Substitutions in a minibinder against a bacterial plasmid stabilization protein

The starting design is a helical minibinder of 77 residues that lies along a helix of its target, a bacterial plasmid stabilization protein, and reaches across to a neighbouring strand. All structures here are computed, and every effect on binding is estimated from those models rather than measured.

Target sequence: MGKFKIEFSKNAAKDYKKLPKDYKVLIDLVLTKLSEGQQLDIKPILGEKDCYRIRVGKYRILFTIIENTILVTKIGARGDVYK

Starting binder: SPAERSKRKFVNVAREFVREGDVAGLRIMARGLADLLPDRLARELRREAQRAARSPNPAADLLPVLAKFLEKFYANQ

Predicted starting complex, target first:
Amino acid sequence: MGKFKIEFSKNAAKDYKKLPKDYKVLIDLVLTKLSEGQQLDIKPILGEKDCYRIRVGKYRILFTIIENTILVTKIGARGDVYK
Amino acid sequence: SPAERSKRKFVNVAREFVREGDVAGLRIMARGLADLLPDRLARELRREAQRAARSPNPAADLLPVLAKFLEKFYANQ
Repeated sequence: MGKFKIEFSKNAAKDYKKLPKDYKVLIDLVLTKLSEGQQLDIKPILGEKDCYRIRVGKYRILFTIIENTILVTKIGARGDVYK
Repeated sequence: SPAERSKRKFVNVAREFVREGDVAGLRIMARGLADLLPDRLARELRREAQRAARSPNPAADLLPVLAKFLEKFYANQ
């Protein structure tokens, strides 16, 4: 299956709205690739099943995969995503 | 489509930076796009962006580099 639905947690939606405009459009590119099942440099989060991160410049996108849904849970700079 | 919307947003923001003369913003977009490309294309983008940044009109020269590699980004889907 090559397509996923993208959903944002309440916190991730707030994170997205605060991004500088250059990073908003970069995040949109990442989410487009994720929704199409394309290969990206994703990393699993140790000790968490189906939890992943992608780096875009100084920001990280944290997401989990539940069946055919990608839930974005956090977007933040390097040290901030694990708060 | 989501792909067309994201492409249009990207180009529109790049054009805003050109109008503002904001080379730093354009370089952030280039670096971020390179992070999303396969290694060979990422190296090409970084090289072309460096050359554009050293040109007499960096903002104007960075825009076509971004547009070129944005198309390559979608071609690899």

The binder's F10 on helix 1 and L70, F73 and Y74 on helix 4 gather around target L29. Further along helix 1, V13 and F17 lie against target K21, with which E16 and E20 form salt bridges. Helix 2 runs from target D22, touched by I28 and M29, toward the strand, where D35 pairs with target R55 and L36 rests on target V30. Each mutant is built on, and compared with, the best design so far, called the reference.

1. E16R+I28R+M29L. Binder E16 pairs with target K21, while on helix 2, I28 touches target D22 and Y23 and M29 touches D22. The predicted verdict on binding is neutral, and the starting design remains the reference. R28 forms a salt bridge with target D22 and the new leucine reaches target L26, but R16 puts a positive charge beside target K21, which also loses its bridge to binder E20. Gains and losses may cancel.

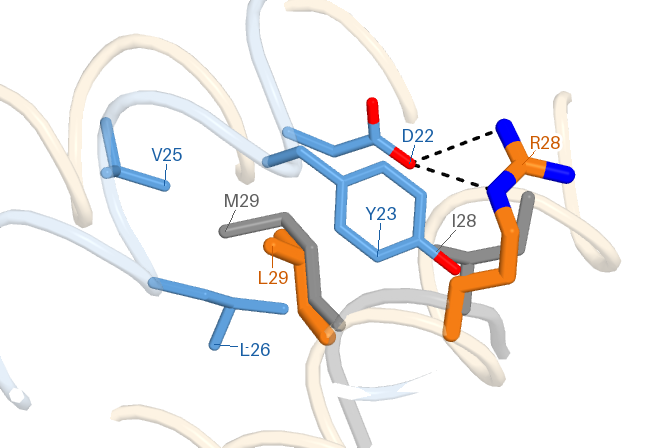
M29L and I28R near target D22, Y23, V25 and L26, with old side chains in gray, new ones in orange and target residues in blue. Throughout, dashed lines are the polar contacts of just the one model drawn; the text goes by what most predictions agree on, which may be fewer bonds.

2. Y74F. This tyrosine on helix 4 leans against target L29. With the substitution, predicted affinity increases, and the mutant becomes the reference. F74 keeps target L29 and adds T32, while binder F10 gains target L26. A hydroxyl is costly to bury without a partner, so removing it probably lets the ring settle more easily against the target helix.

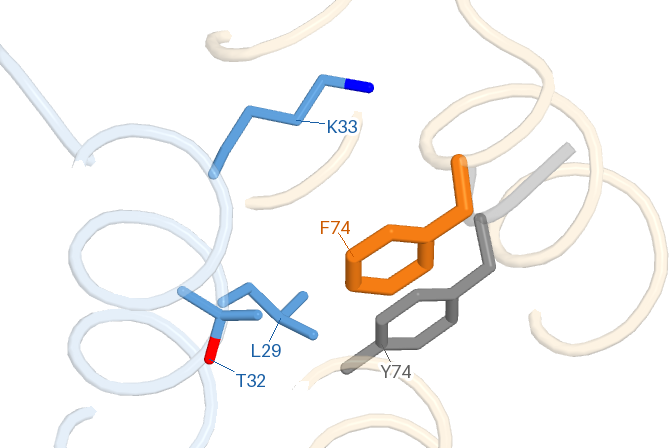
Y74F beside target L29, T32 and K33.

3. D35F. On helix 2, D35 makes a salt bridge with target R55 and a hydrogen bond to the backbone of target G57. The variant is predicted to lose affinity and is set aside. The phenylalanine still lies against R55, but both polar interactions are gone, and binder F74 slips off target T32. Ring contact apparently does not replace what the carboxylate supplies.

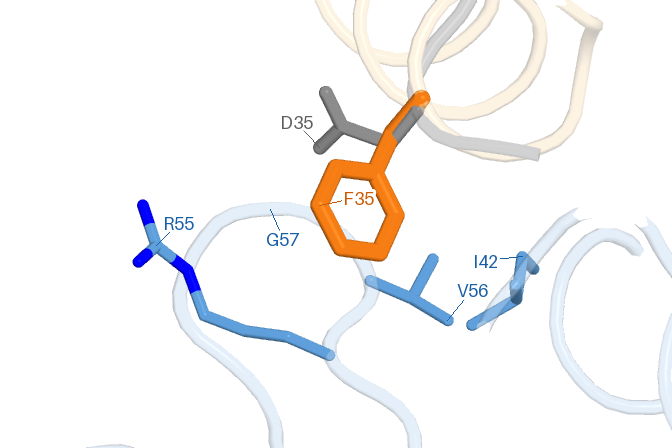
D35F with target I42, R55, V56 and G57.

4. L36K. Binder L36, on helix 2, sits against target V30 and V56. The model expects binding to fall steeply, so the leucine stays. The mutant cannot be placed reliably on the target, which leaves no new contacts to read. A plausible cause is that lysine brings a positive charge into a largely nonpolar patch close to target R55.

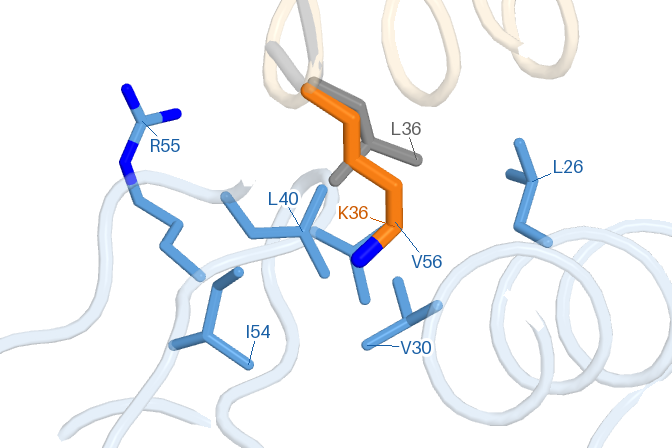
L36K, laid onto the reference pose, among target V30, I54, R55 and V56.

5. I28T. The isoleucine on helix 2 contacts target D22 and Y23. Here the computed binding verdict is favorable, and T28 joins F74 in the reference. Threonine touches the same residues, so the contacts alone do not explain the gain. A smaller, more polar side chain may simply be a better neighbour for an aspartate.

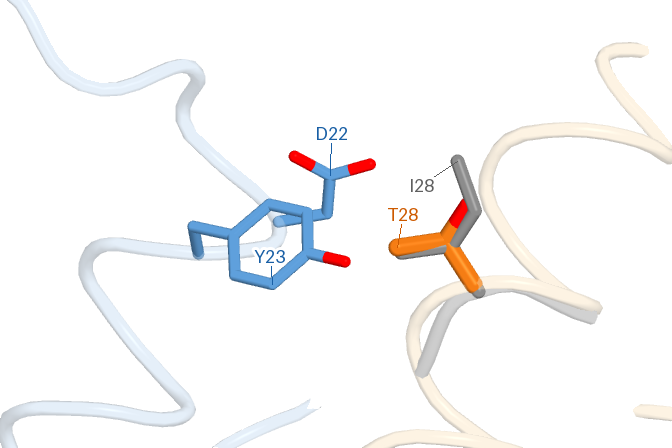
I28T next to target D22 and Y23.

6. L70M. L70 on helix 4 belongs to the cluster around target L29. With methionine in its place, affinity is expected to decrease, and the reference is unchanged. M70 still meets L29, and no altered contact accounts for the loss. The longer, more flexible chain may cost more to hold in place.

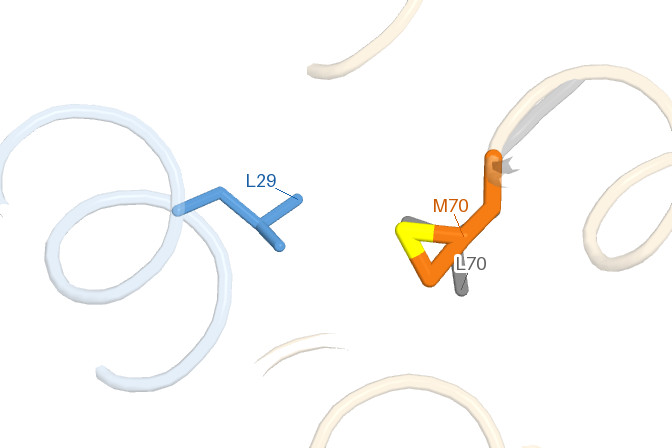
L70M beside target L29.

7. P2H+F10I+L36W. On helix 1, P2 grazes target T32 and F10 covers target V25, L26 and L29; on helix 2, L36 touches target V30. This variant is predicted to lose a great deal of affinity and is dropped. No dependable bound arrangement emerges. Isoleucine could leave a gap where the ring was, and tryptophan could crowd the target strand, but the substitutions cannot be judged separately.

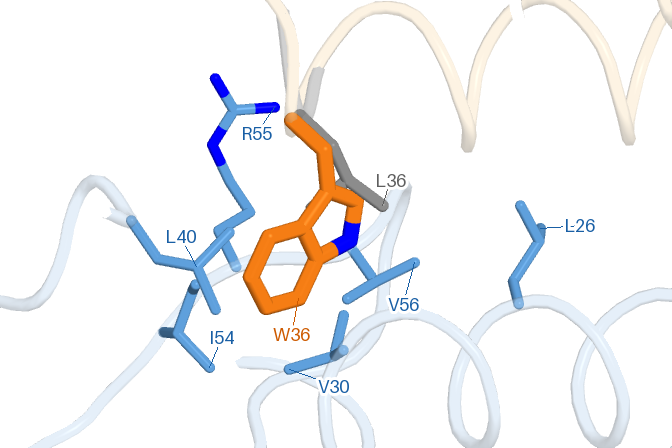
L36W, superposed on the reference pose, with target L26, V30, L40, I54, R55 and V56.

8. F74Y. Binder F74 lies against target L29 and T32, and this substitution restores its hydroxyl with T28 now present. The model expects binding to fall, so F74 is retained. The tyrosine keeps L29 but loses T32. Elsewhere, binder F10 leaves target L26, F73 leaves target L40 and D35 loses its bond to target G57; new contacts, including a hydrogen bond from binder K9 to target Y16, evidently do not compensate. This mirrors mutant 2 and supports a preference for the plain ring.

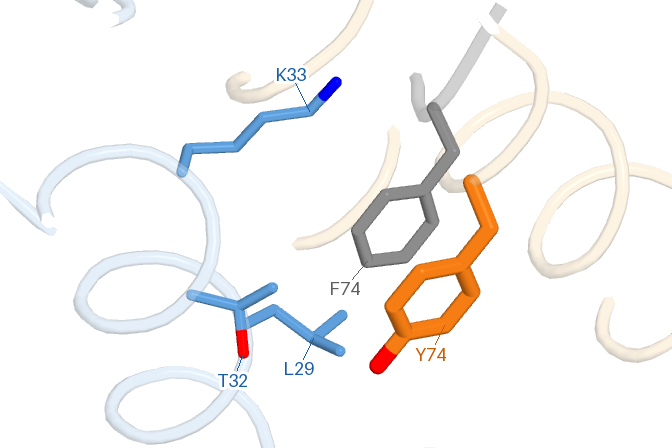
F74Y with target L29, T32 and K33.

9. K9L+D35N+L36F. K9 on helix 1 forms a salt bridge with target D28, D35 engages target R55 and G57, and L36 meets target V30. The prediction for binding is unfavorable, and none of these is kept. L9 only brushes target V25 and D28, and N35 has no stable partner, although F36 spreads over target V30, I54 and V56. The lost salt bridges may outweigh the broader nonpolar contact, or the larger ring may itself displace its neighbour.

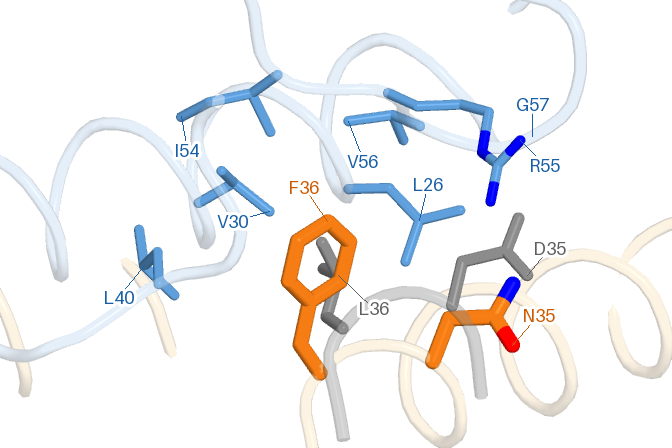
L36F and D35N near target V30, I54, R55, V56 and G57.

10. V13R+F17Y+R31Q. On helix 1, V13 touches target K21 and V25, and F17 touches target K21 and D22; R31 on helix 2 has no lasting contact. Predicted affinity stays about where it was, and the reference stands. R13 makes a salt bridge and Y17 a hydrogen bond with target D22, while Q31 remains uninvolved. However, R13 also sits near the like charge of target K21, binder E20 loses its bridge, and binder T28 comes away from target D22 and Y23. It looks like an even trade.

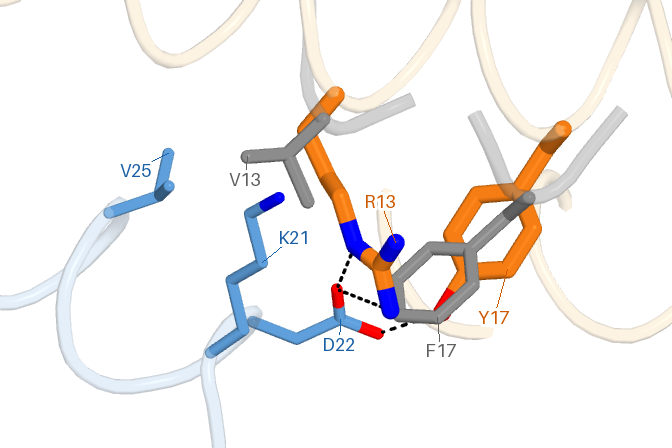
V13R and F17Y facing target K21, D22 and V25.

11. S6A. This serine, early in helix 1, only skims target D28, L29 and T32. The variant is expected to keep the affinity of the reference and is not carried forward. Alanine makes the same marginal contacts, which suggests that the serine hydroxyl contributes little.

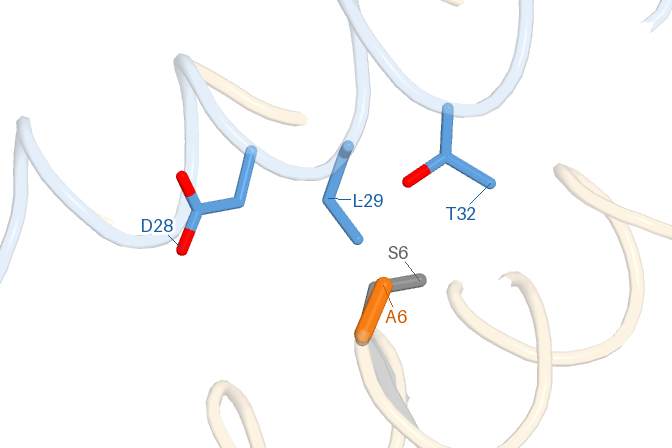
S6A opposite target D28, L29 and T32.

12. S6M+L70V+N76Q. Binder S6 is just within reach of target D28, L29 and T32, L70 contacts target L29, and N76 in the terminal loop hydrogen bonds through its backbone to target K33. The model expects binding to rise, and all three substitutions enter the reference. M6 now rests against the residues that serine only skimmed, while V70 and Q76 preserve the earlier contacts. Binder M29 gains target V25, and F10 loses target L26. Filling the space at position 6 is an attractive explanation, consistent with the neutral alanine, but no mutant isolates it.

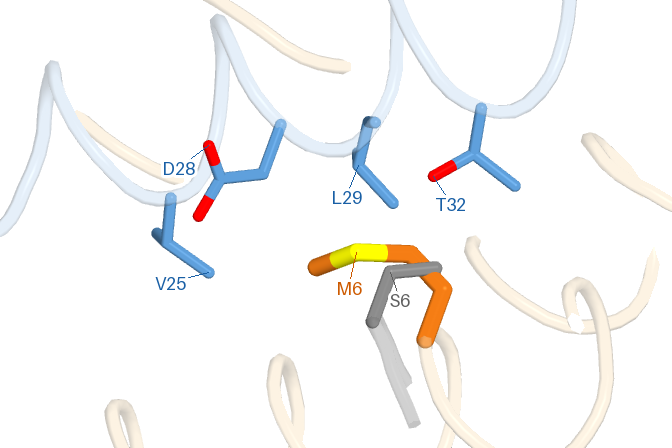
S6M with target V25, D28, L29 and T32.

13. E16D. The glutamate on helix 1 forms a salt bridge with target K21. The computed verdict on binding is neutral, so E16 stays. Aspartate makes the same bridge, probably because the flexible lysine can accommodate a partner shorter by one methylene.

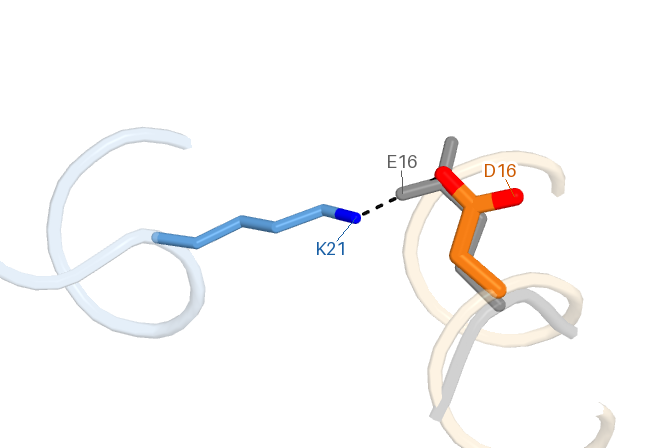
E16D beside target K21.

14. A3P+M29L+L36E. A3, near the start of helix 1, lightly touches target T32 and E36; binder M29 contacts target D22 and V25, and binder L36 contacts target V30. With these changes, modelled affinity stays level, and the reference is kept. P3 meets target E36, the new leucine exchanges target V25 for L26, and the new glutamate still lies on V30. Binder D35 loses its polar links to target R55 and G57, and F73 loses target L40. Nearby R55 may make an acid more tolerable than lysine at position 36, though the other substitutions could be masking a cost.

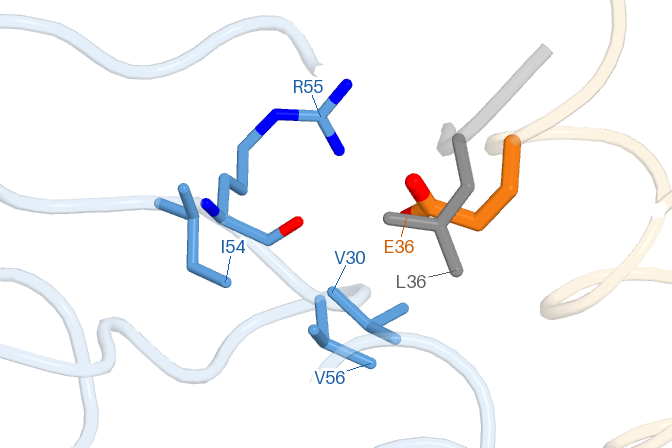
L36E among target V30, I54, R55 and V56.

15. L33F. Binder L33 on helix 2 makes only glancing contact with target L26 and L29. The variant is predicted to lose affinity, and leucine is retained. The ring makes fuller contact with target L29, so the contacts do not explain the loss. Its bulk may disturb the binder side chains already gathered there.

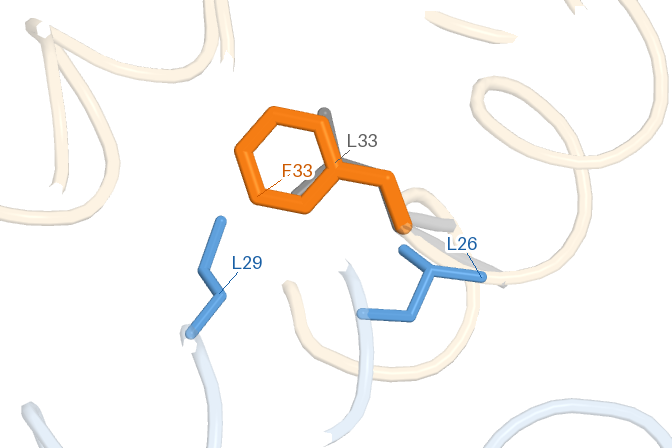
L33F near target L26 and L29.

16. G25K. This glycine on helix 2 scarcely reaches target D22. The model expects binding to hold, and the reference does not change. Lysine lies against D22 without forming a salt bridge, while binder E20 loses its bridge to target K21 and M29 loses target V25. The added contact seems to bring no net benefit.

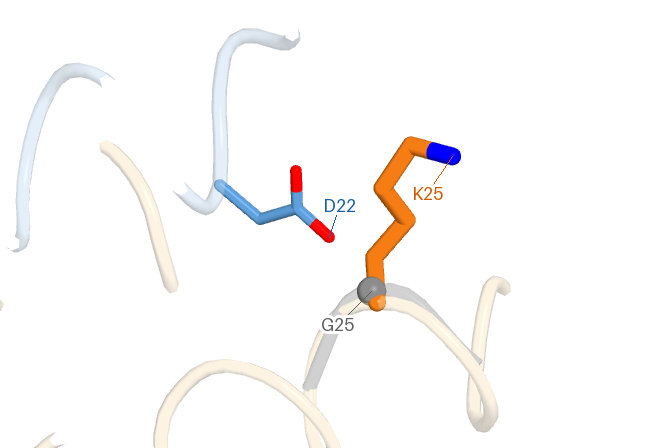
G25K beside target D22.

17. E16Q+E20Q+G32D. Binder E16 and E20 both pair with target K21, and G32 on helix 2 lies at the fringe of target L26, V56 and G57. The predicted binding verdict is strongly unfavorable, and the mutant is discarded. Q16 hydrogen bonds to K21, but Q20 hardly reaches it. D32 presses against target Y23, L26 and G57 and hydrogen bonds to Y23, while binder T28 loses target D22 and Y23 and M6 loses target L29. Neutralizing both acids and wedging a side chain into the space beside glycine could each contribute.

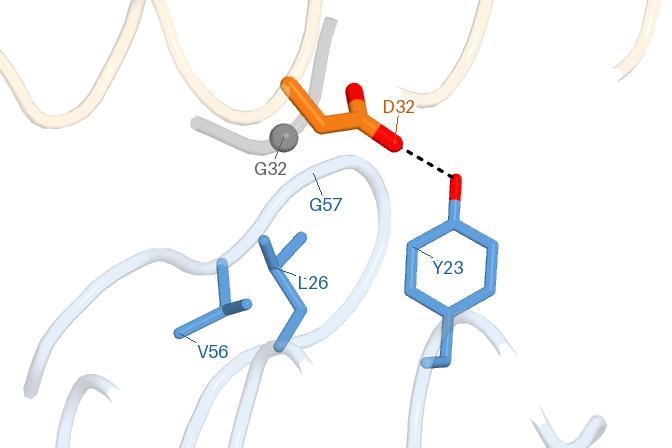
G32D with target Y23, L26, V56 and G57.

The best design overall is mutant 12, which carries S6M+I28T+L70V+Y74F+N76Q. Its interface is modelled with confidence, and it is predicted to bind far better than the start. In this complex, binder T28 also hydrogen bonds to target D22, and F74 extends to target K33.

Final binder: SPAERMKRKFVNVAREFVREGDVAGLRTMARGLADLLPDRLARELRREAQRAARSPNPAADLLPVLAKFVEKFFAQQ

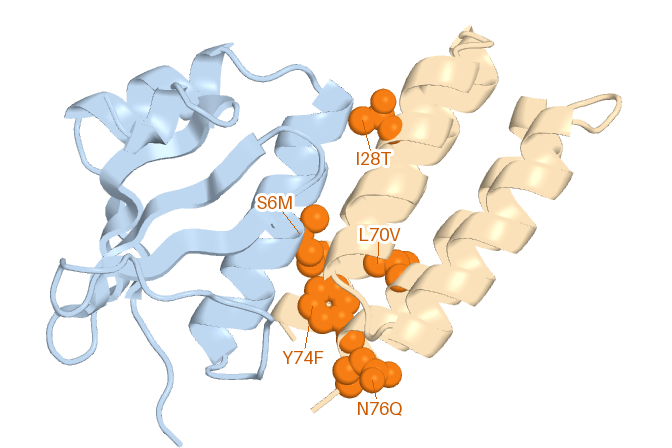
The whole final complex, with the target in pale blue, the binder in pale orange and the side chains that differ from the start as orange spheres.

The predictions favor a binder that covers target V25, L29 and T32 with well-fitted nonpolar side chains, here M6, F10, V70, F73 and F74. The clearest preference is for phenylalanine over tyrosine at binder position 74. Methionine at 6 and valine at 70 are supported only as a group with Q76. Extra length or bulk is not generally rewarded, since methionine at 70 and phenylalanine at 33 each lower predicted affinity.

Around that patch, the models favor threonine over isoleucine at binder position 28, beside target D22, and aspartate at 35, facing target R55 and G57. They tolerate losing salt bridges to target K21 in some combinations, but keeping acids at 16 and 20 is the cautious choice, with aspartate serving as well as glutamate at 16. Leucine is the best-supported residue at binder position 36, where glutamate is tolerated in one combination and lysine is to be avoided. Aromatics at 36, isoleucine at 10 and aspartate in place of G32 also look risky, although each appears only alongside other substitutions.